Nanobody variants against a cytoplasmic protein from Snodgrassella

The target is a Snodgrassella cytoplasmic protein, possibly a single domain of it: MIKDPKIAEEVKDLMFKITNELNESLFKVRDCCPQDEFNAYRRVVGHIMSEMFDFLAPLFHEHPELKPKEWD

The starting nanobody, numbered sequentially along its chain: QVQLVESGGGLVQPGGSLRLSCAASGRDSDLDDFFAMAWFRQAPGQGLEAVATIYFHRGFTYYADSVKGRFTISRDNSKNTLYLQMNSLRAEDTAVYYCAAQRFFDPLSLYWGQGTLVTVSS

Modelled complex:
């Protein structure tokens, strides 16, 4: 687990940025592509997001101050 | 807006079983729109403990060590419902149980239910 709170914050910020960019691409694929293409892409994004948040959960346990308020 | 409503709590004797349900409703509440769902619990005077998590797209479930082998998380997409089957209940399982979810298009928000009380008492 990342113990340095500055490095932990940098990693969290990166993962949130990636999450936001993936989410923007989900809107575009949903709006511009056939349903089966969107379903396949959503599955890939779901895998990525699940891995990221599975990592972030123990990170927030070690660094509670980094956790979004909505997560309480 | 997504709403989660838990049910199935109650009083049960040690060694007994309960099944909790978490029904999702509202706009954009189809379970395929979630990438993770979980059960948490909070005993009186304690913090929240993650009990079980299901990651839809990884085909993976997580259980806290305290409940492994006794609790099973599952879902039924046709009923838009997450379940927690709790077997071999112990007094220490007494808590308010909460359902939580993370969804696509709003992945940094965590959606919570109101909780359902489980009391395990002889």

Every structure and binding outcome here comes from prediction, and none has been measured.

The first variant carries Asp32→Asn + Phe104→Tyr, and predicted binding is reduced. In the starting nanobody, Asp32 of CDR1 only grazes the target's Arg42, whereas Phe104 of CDR3 lies against target residues Leu26, Arg42, Val45, Gly46 and Met49. The variant has no reliable pose to inspect. A hydroxyl may be unwelcome in that largely nonpolar patch, but the two mutations cannot be separated. The starting design remains the incumbent.

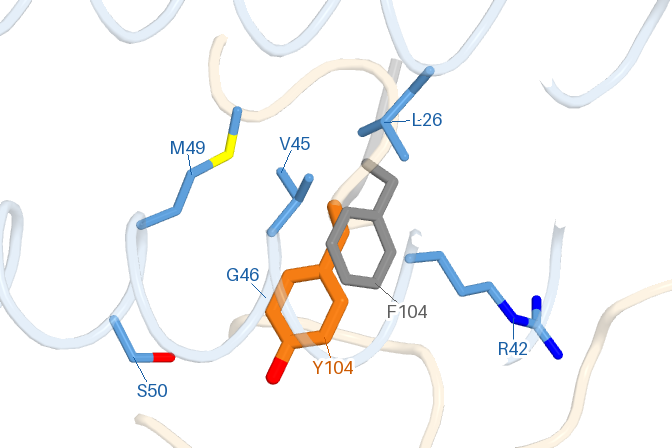
Phe104→Tyr, with the old side chain gray, the new one orange, and target residues including Leu26, Val45 and Met49 blue. In every panel, a dashed line is a polar contact in that particular model; the text follows the consensus of the predictions, so the two can differ.

With Gln102→Arg in CDR3, the modelled interaction gets stronger. The glutamine rests on the target's Phe53; arginine keeps that contact, reaches the target's Trp71 and hydrogen-bonds to its backbone. The nanobody's Leu108 gives up its own hydrogen bond to Trp71, while its Leu110 gains a backbone hydrogen bond with target Glu70 and a contact with Asp72. Arginine's length and donor-rich tip probably suit this end of the target. This variant becomes the incumbent.

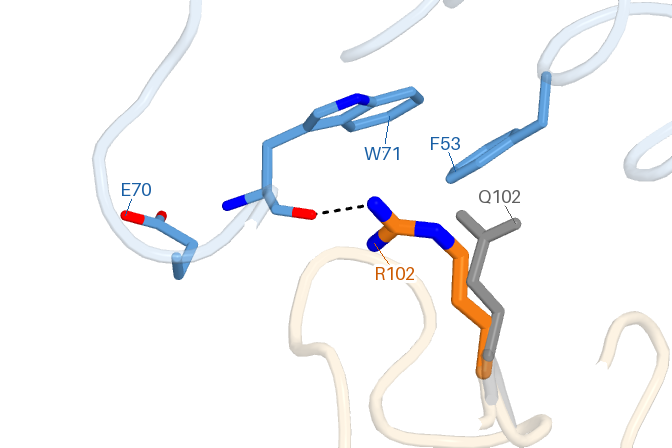
Gln102→Arg beside the target's Phe53, Glu70 and Trp71.

Asp32→Asn + Tyr62→Leu + Pro107→Glu sends computed binding sharply down, and the complex cannot be placed with confidence. In the incumbent, Asp32 is peripheral and Tyr62 of CDR2 makes no lasting contact, but Pro107 of CDR3 nestles against the target's Thr19, Asn23 and Met49. Trading that rigid ring for a flexible acid is the likeliest cause, though it is not tested alone.

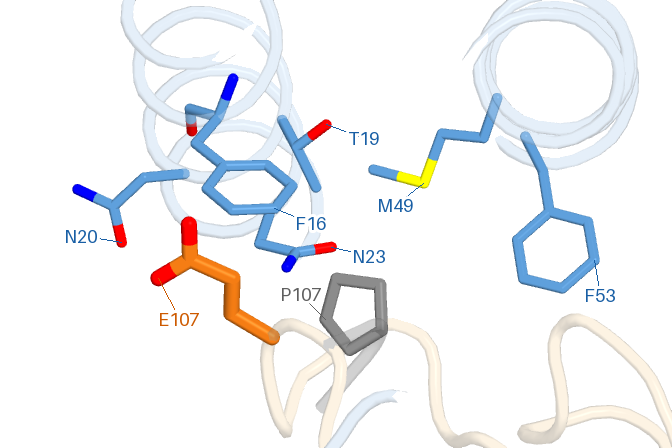
Pro107→Glu among target residues including Thr19, Asn23 and Met49.

Arg58→Thr in CDR2 leaves predicted binding essentially unchanged. The arginine lies along the target's Ser50 and Glu51, forming a salt bridge with the latter, and threonine leans on the target's His47 instead. The bridge seems to contribute little, as is common for charge pairs that compete with water. The incumbent stays.

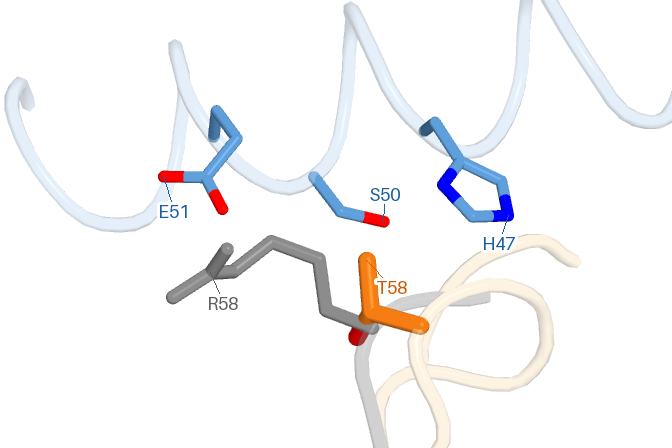
Arg58→Thr with the target's His47, Ser50 and Glu51.

Reversing the charge with Arg58→Asp also makes little difference to the modelled interaction. Aspartate loses the arginine's contacts and merely brushes the target's His47. Elsewhere, the nanobody's Tyr55 gains a hydrogen bond to target Asp54, and its Phe104 loses touch with target Met49. Position 58 appears tolerant of either charge, and the mutation is not kept.

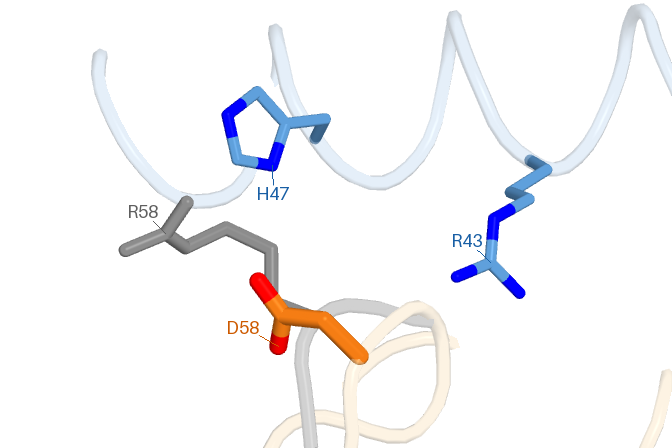
Arg58→Asp near the target's Arg43 and His47, with the old binder laid onto the new pose.

For Arg58→Thr + Phe60→Leu + Asp106→Ser, predicted binding is greatly improved. In CDR2, Thr58 sits against the target's Ser50 and Glu51 without the salt bridge, and Leu60 meets target Asp54, where phenylalanine had no steady partner. In CDR3, Ser106 skims target Asn23 much as aspartate did. The nanobody's Asp32 gains a salt bridge to target Arg42 and its framework Phe40 reaches target Asp72, although Leu110 loses its hydrogen bond with Glu70. Since Thr58 alone was neutral, the benefit presumably comes from the other mutations or from the combination. All three are carried forward.

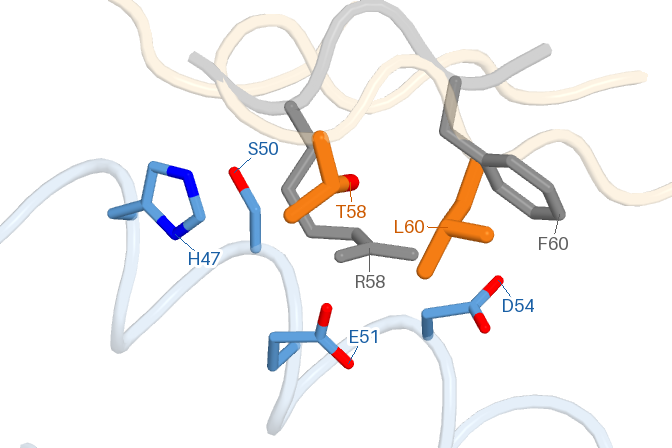
Arg58→Thr + Phe60→Leu facing the target's His47, Ser50, Glu51 and Asp54.

Phe104→Leu + Ser106→Lys + Ser109→Phe, all in CDR3, makes the modelled interaction much weaker and yields no dependable pose. The incumbent's two serines sit at the fringe, by the target's Asn23 and Glu70 respectively, while its Phe104 occupies the patch around target Val45 and Met49. Losing that ring is a plausible cause, but the bulkier replacements for the serines could also interfere.

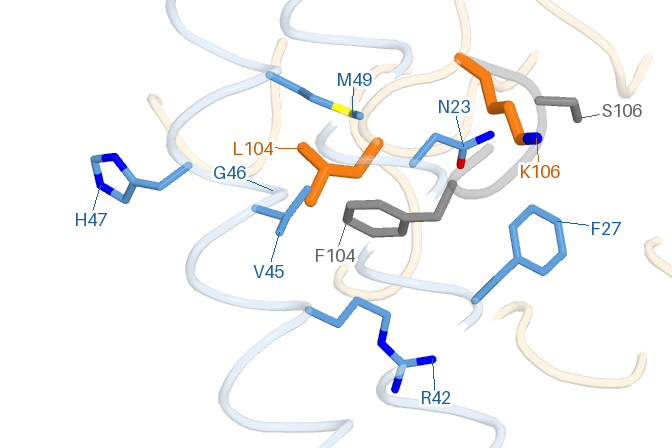
Phe104→Leu + Ser106→Lys, laid onto the earlier design's pose, near the target's Asn23, Val45 and Met49.

With Phe35→Ile + Tyr62→His, computed binding goes up. Ile35 in CDR1 touches the target's Met49 and Phe53, just as phenylalanine did, and neither residue at position 62 engages the target steadily. The nanobody's Asp32 loses its salt bridge to target Arg42, and its His57 comes away from target Arg43. The smaller hydrophobe may fit more comfortably, but the contacts do not explain the gain. Both mutations join the incumbent.

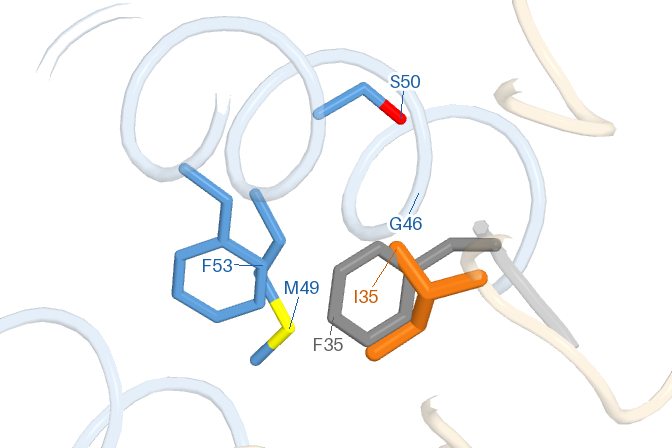
Phe35→Ile beside the target's Gly46, Met49, Ser50 and Phe53.

Tyr55→Arg in CDR2 reduces predicted binding. Tyrosine covers the target's Ser50, Phe53 and Asp54 and hydrogen-bonds to the Asp54 backbone. Arginine keeps Ser50 and forms salt bridges with Glu51 and Asp54, but leaves Phe53. Among other shifts, the nanobody's Ile35 also loses Phe53, and its His57 moves from target Gly46 to Arg43. The new charge pairs apparently do not repay the lost aromatic packing, and Tyr55 stays.

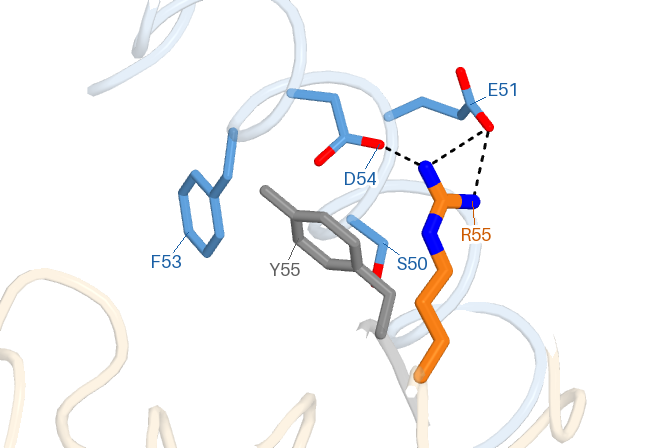
Tyr55→Arg with the target's Ser50, Glu51, Phe53 and Asp54.

After the reversion His62→Tyr, computed binding is about the same. Neither side chain holds a contact with the target. This suggests that Ile35 supplied the improvement when positions 35 and 62 changed together. The incumbent keeps His62.

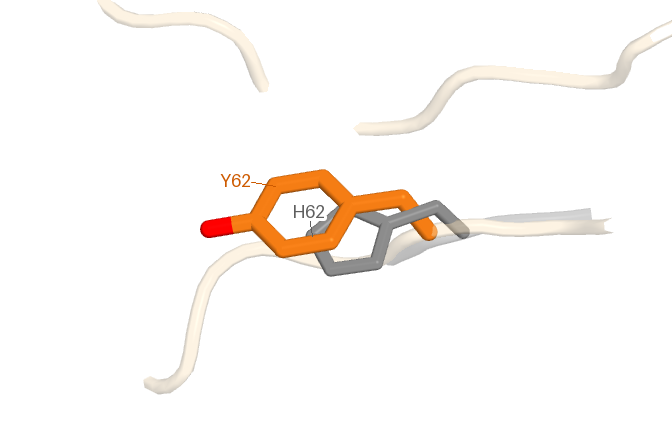
His62→Tyr, with no target residue close enough to be drawn.

With Phe104→Leu + Phe105→Leu in CDR3, predicted binding is greatly reduced. Leu104 retains most of the ring's partners and adds a backbone hydrogen bond to the target's Asn23, but no longer reaches target Leu26. Leu105 keeps its backbone bond to Asn23 and its packing against target Leu26 and Phe27, yet falls short of Arg30 and Phe38. The framework's contacts with target Asp72 also disappear. Hydrophobicity alone seems insufficient here, with at least one of these positions needing the reach of a ring.

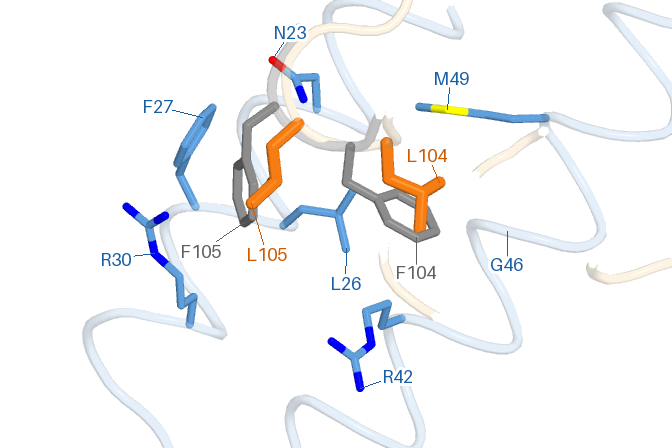
Phe104→Leu + Phe105→Leu among target residues including Leu26, Phe27, Arg30 and Met49.

Arg102→Gly weakens the modelled interaction severely, leaving no trustworthy pose. The mutation removes the CDR3 side chain that spans the target's Phe53 and Trp71 and bonds to the Trp71 backbone. Glycine may also loosen the loop. Together with the glutamine comparison, this suggests that position 102 rewards a long side chain able both to pack and to donate a hydrogen bond.

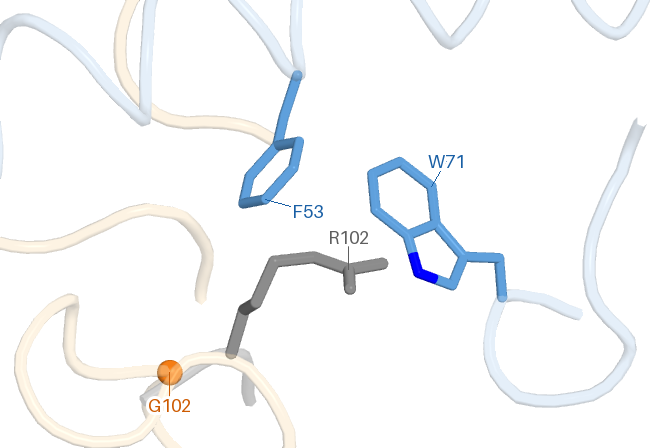
Arg102→Gly beside the target's Phe53 and Trp71.

With Phe104→Asp, computed binding falls steeply, and again the nanobody cannot be placed reliably. This single mutation removes the ring that lies on the target's Leu26, Val45 and Met49 and substitutes a short carboxylate. Burying that charge is probably costly, even with the target's Arg42 nearby. The incumbent is retained.

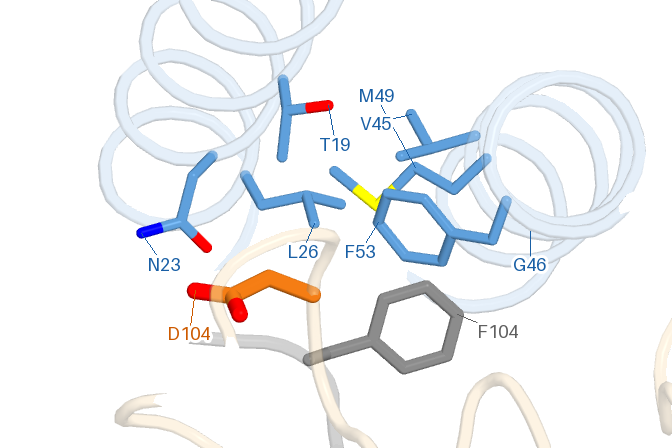
Phe104→Asp, laid onto the earlier design's pose, near the target's Leu26, Val45, Gly46 and Met49.

Phe34→Ile in CDR1 improves predicted binding. Neither side chain makes a persistent contact with the target, and the accompanying changes are small: the nanobody's His57 regains target Arg43, and its Thr58 loses a contact with target His47. An indirect effect on loop shape is possible, but the contacts offer no clear explanation. This variant becomes the incumbent.

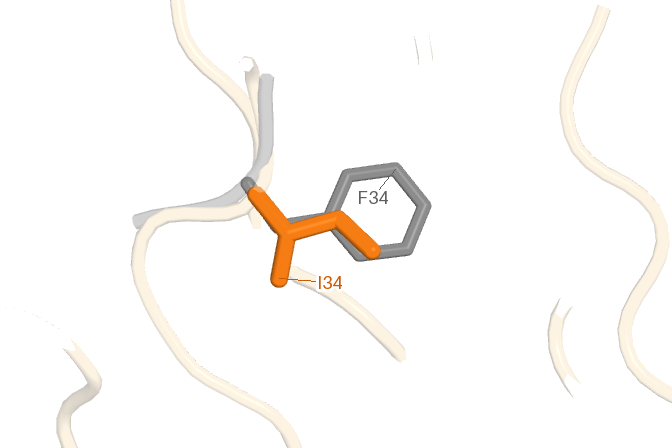
Phe34→Ile, with no target residue near enough to appear.

With Ser106→Tyr + Leu108→Arg + Ser109→Asn, the modelled interaction gets far weaker. Leu108 of CDR3 sits among the target's Phe16, Thr19 and Trp71; arginine keeps only Phe16 of these and forms a salt bridge with target Glu70. Asn109 meets Glu70 more loosely than serine did, and Tyr106 remains marginal beside target Asn23. The nanobody's Ile35 and Pro107 also shed some packing. Loss of the leucine's nonpolar fit is the most likely cause, although no variant isolates it.

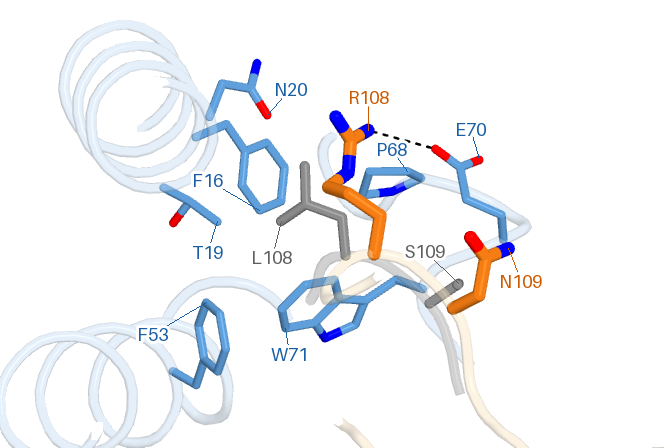
Leu108→Arg + Ser109→Asn with target residues including Phe16, Thr19, Glu70 and Trp71.

Phe104→Ile brings a large drop in computed binding. Isoleucine still touches the target's Leu26, Val45 and Met49, but misses Arg42 and Gly46. The nanobody's Asp30 and Asp32 pick up contacts with target Arg42, while its His57, Pro107 and Trp112 each lose packing. Because this mutation stands alone and remains hydrophobic, it argues that the size and flat shape of phenylalanine matter. The incumbent stands.

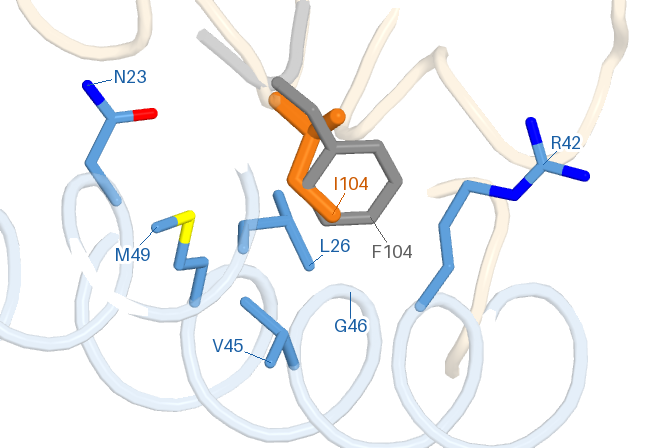
Phe104→Ile among target residues including Leu26, Arg42, Val45, Gly46 and Met49.

The best design overall carries Phe34→Ile + Phe35→Ile + Arg58→Thr + Phe60→Leu + Tyr62→His + Gln102→Arg + Asp106→Ser. Its predicted binding is greatly improved over the start, and its interface is modelled with confidence.

Its sequence is: QVQLVESGGGLVQPGGSLRLSCAASGRDSDLDDIIAMAWFRQAPGQGLEAVATIYFHTGLTHYADSVKGRFTISRDNSKNTLYLQMNSLRAEDTAVYYCAARRFFSPLSLYWGQGTLVTVSS

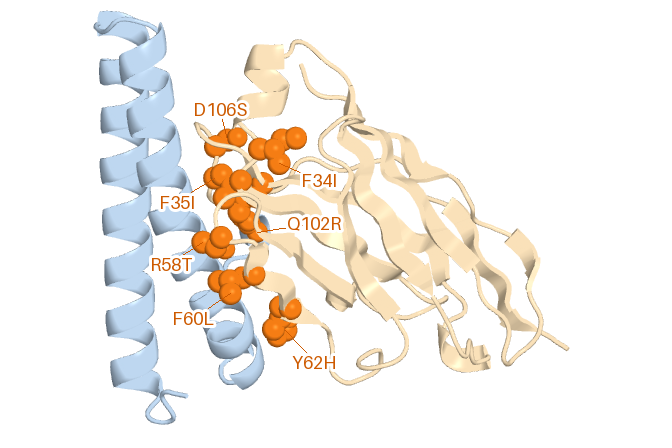
The whole final complex, with the target pale blue, the nanobody pale orange, and side chains that differ from the start as orange spheres.

Against this target, the predictions favor a CDR3 that fits closely onto the nonpolar surfaces of the helices. They prefer Phe104 over the target's Leu26, Val45 and Met49, and Arg102 reaching across its Phe53 and Trp71. On the less direct evidence of combined mutations, they also favor keeping aromatic Phe105 against target Phe27, Arg30 and Phe38, compact Pro107 against Thr19 and Met49, and aliphatic Leu108 against Phe16 and Trp71.

Around that core, the predictions prefer the nanobody's Ile35 and Tyr55 beside target Phe53, with Ile34 apparently helping indirectly. Thr58, Leu60 and Ser106 are favored as a set, while positions 58 and 62 tolerate the single changes tried. What to avoid is shrinking the central side chains, putting charge into the nonpolar patches, and trading close packing for salt bridges.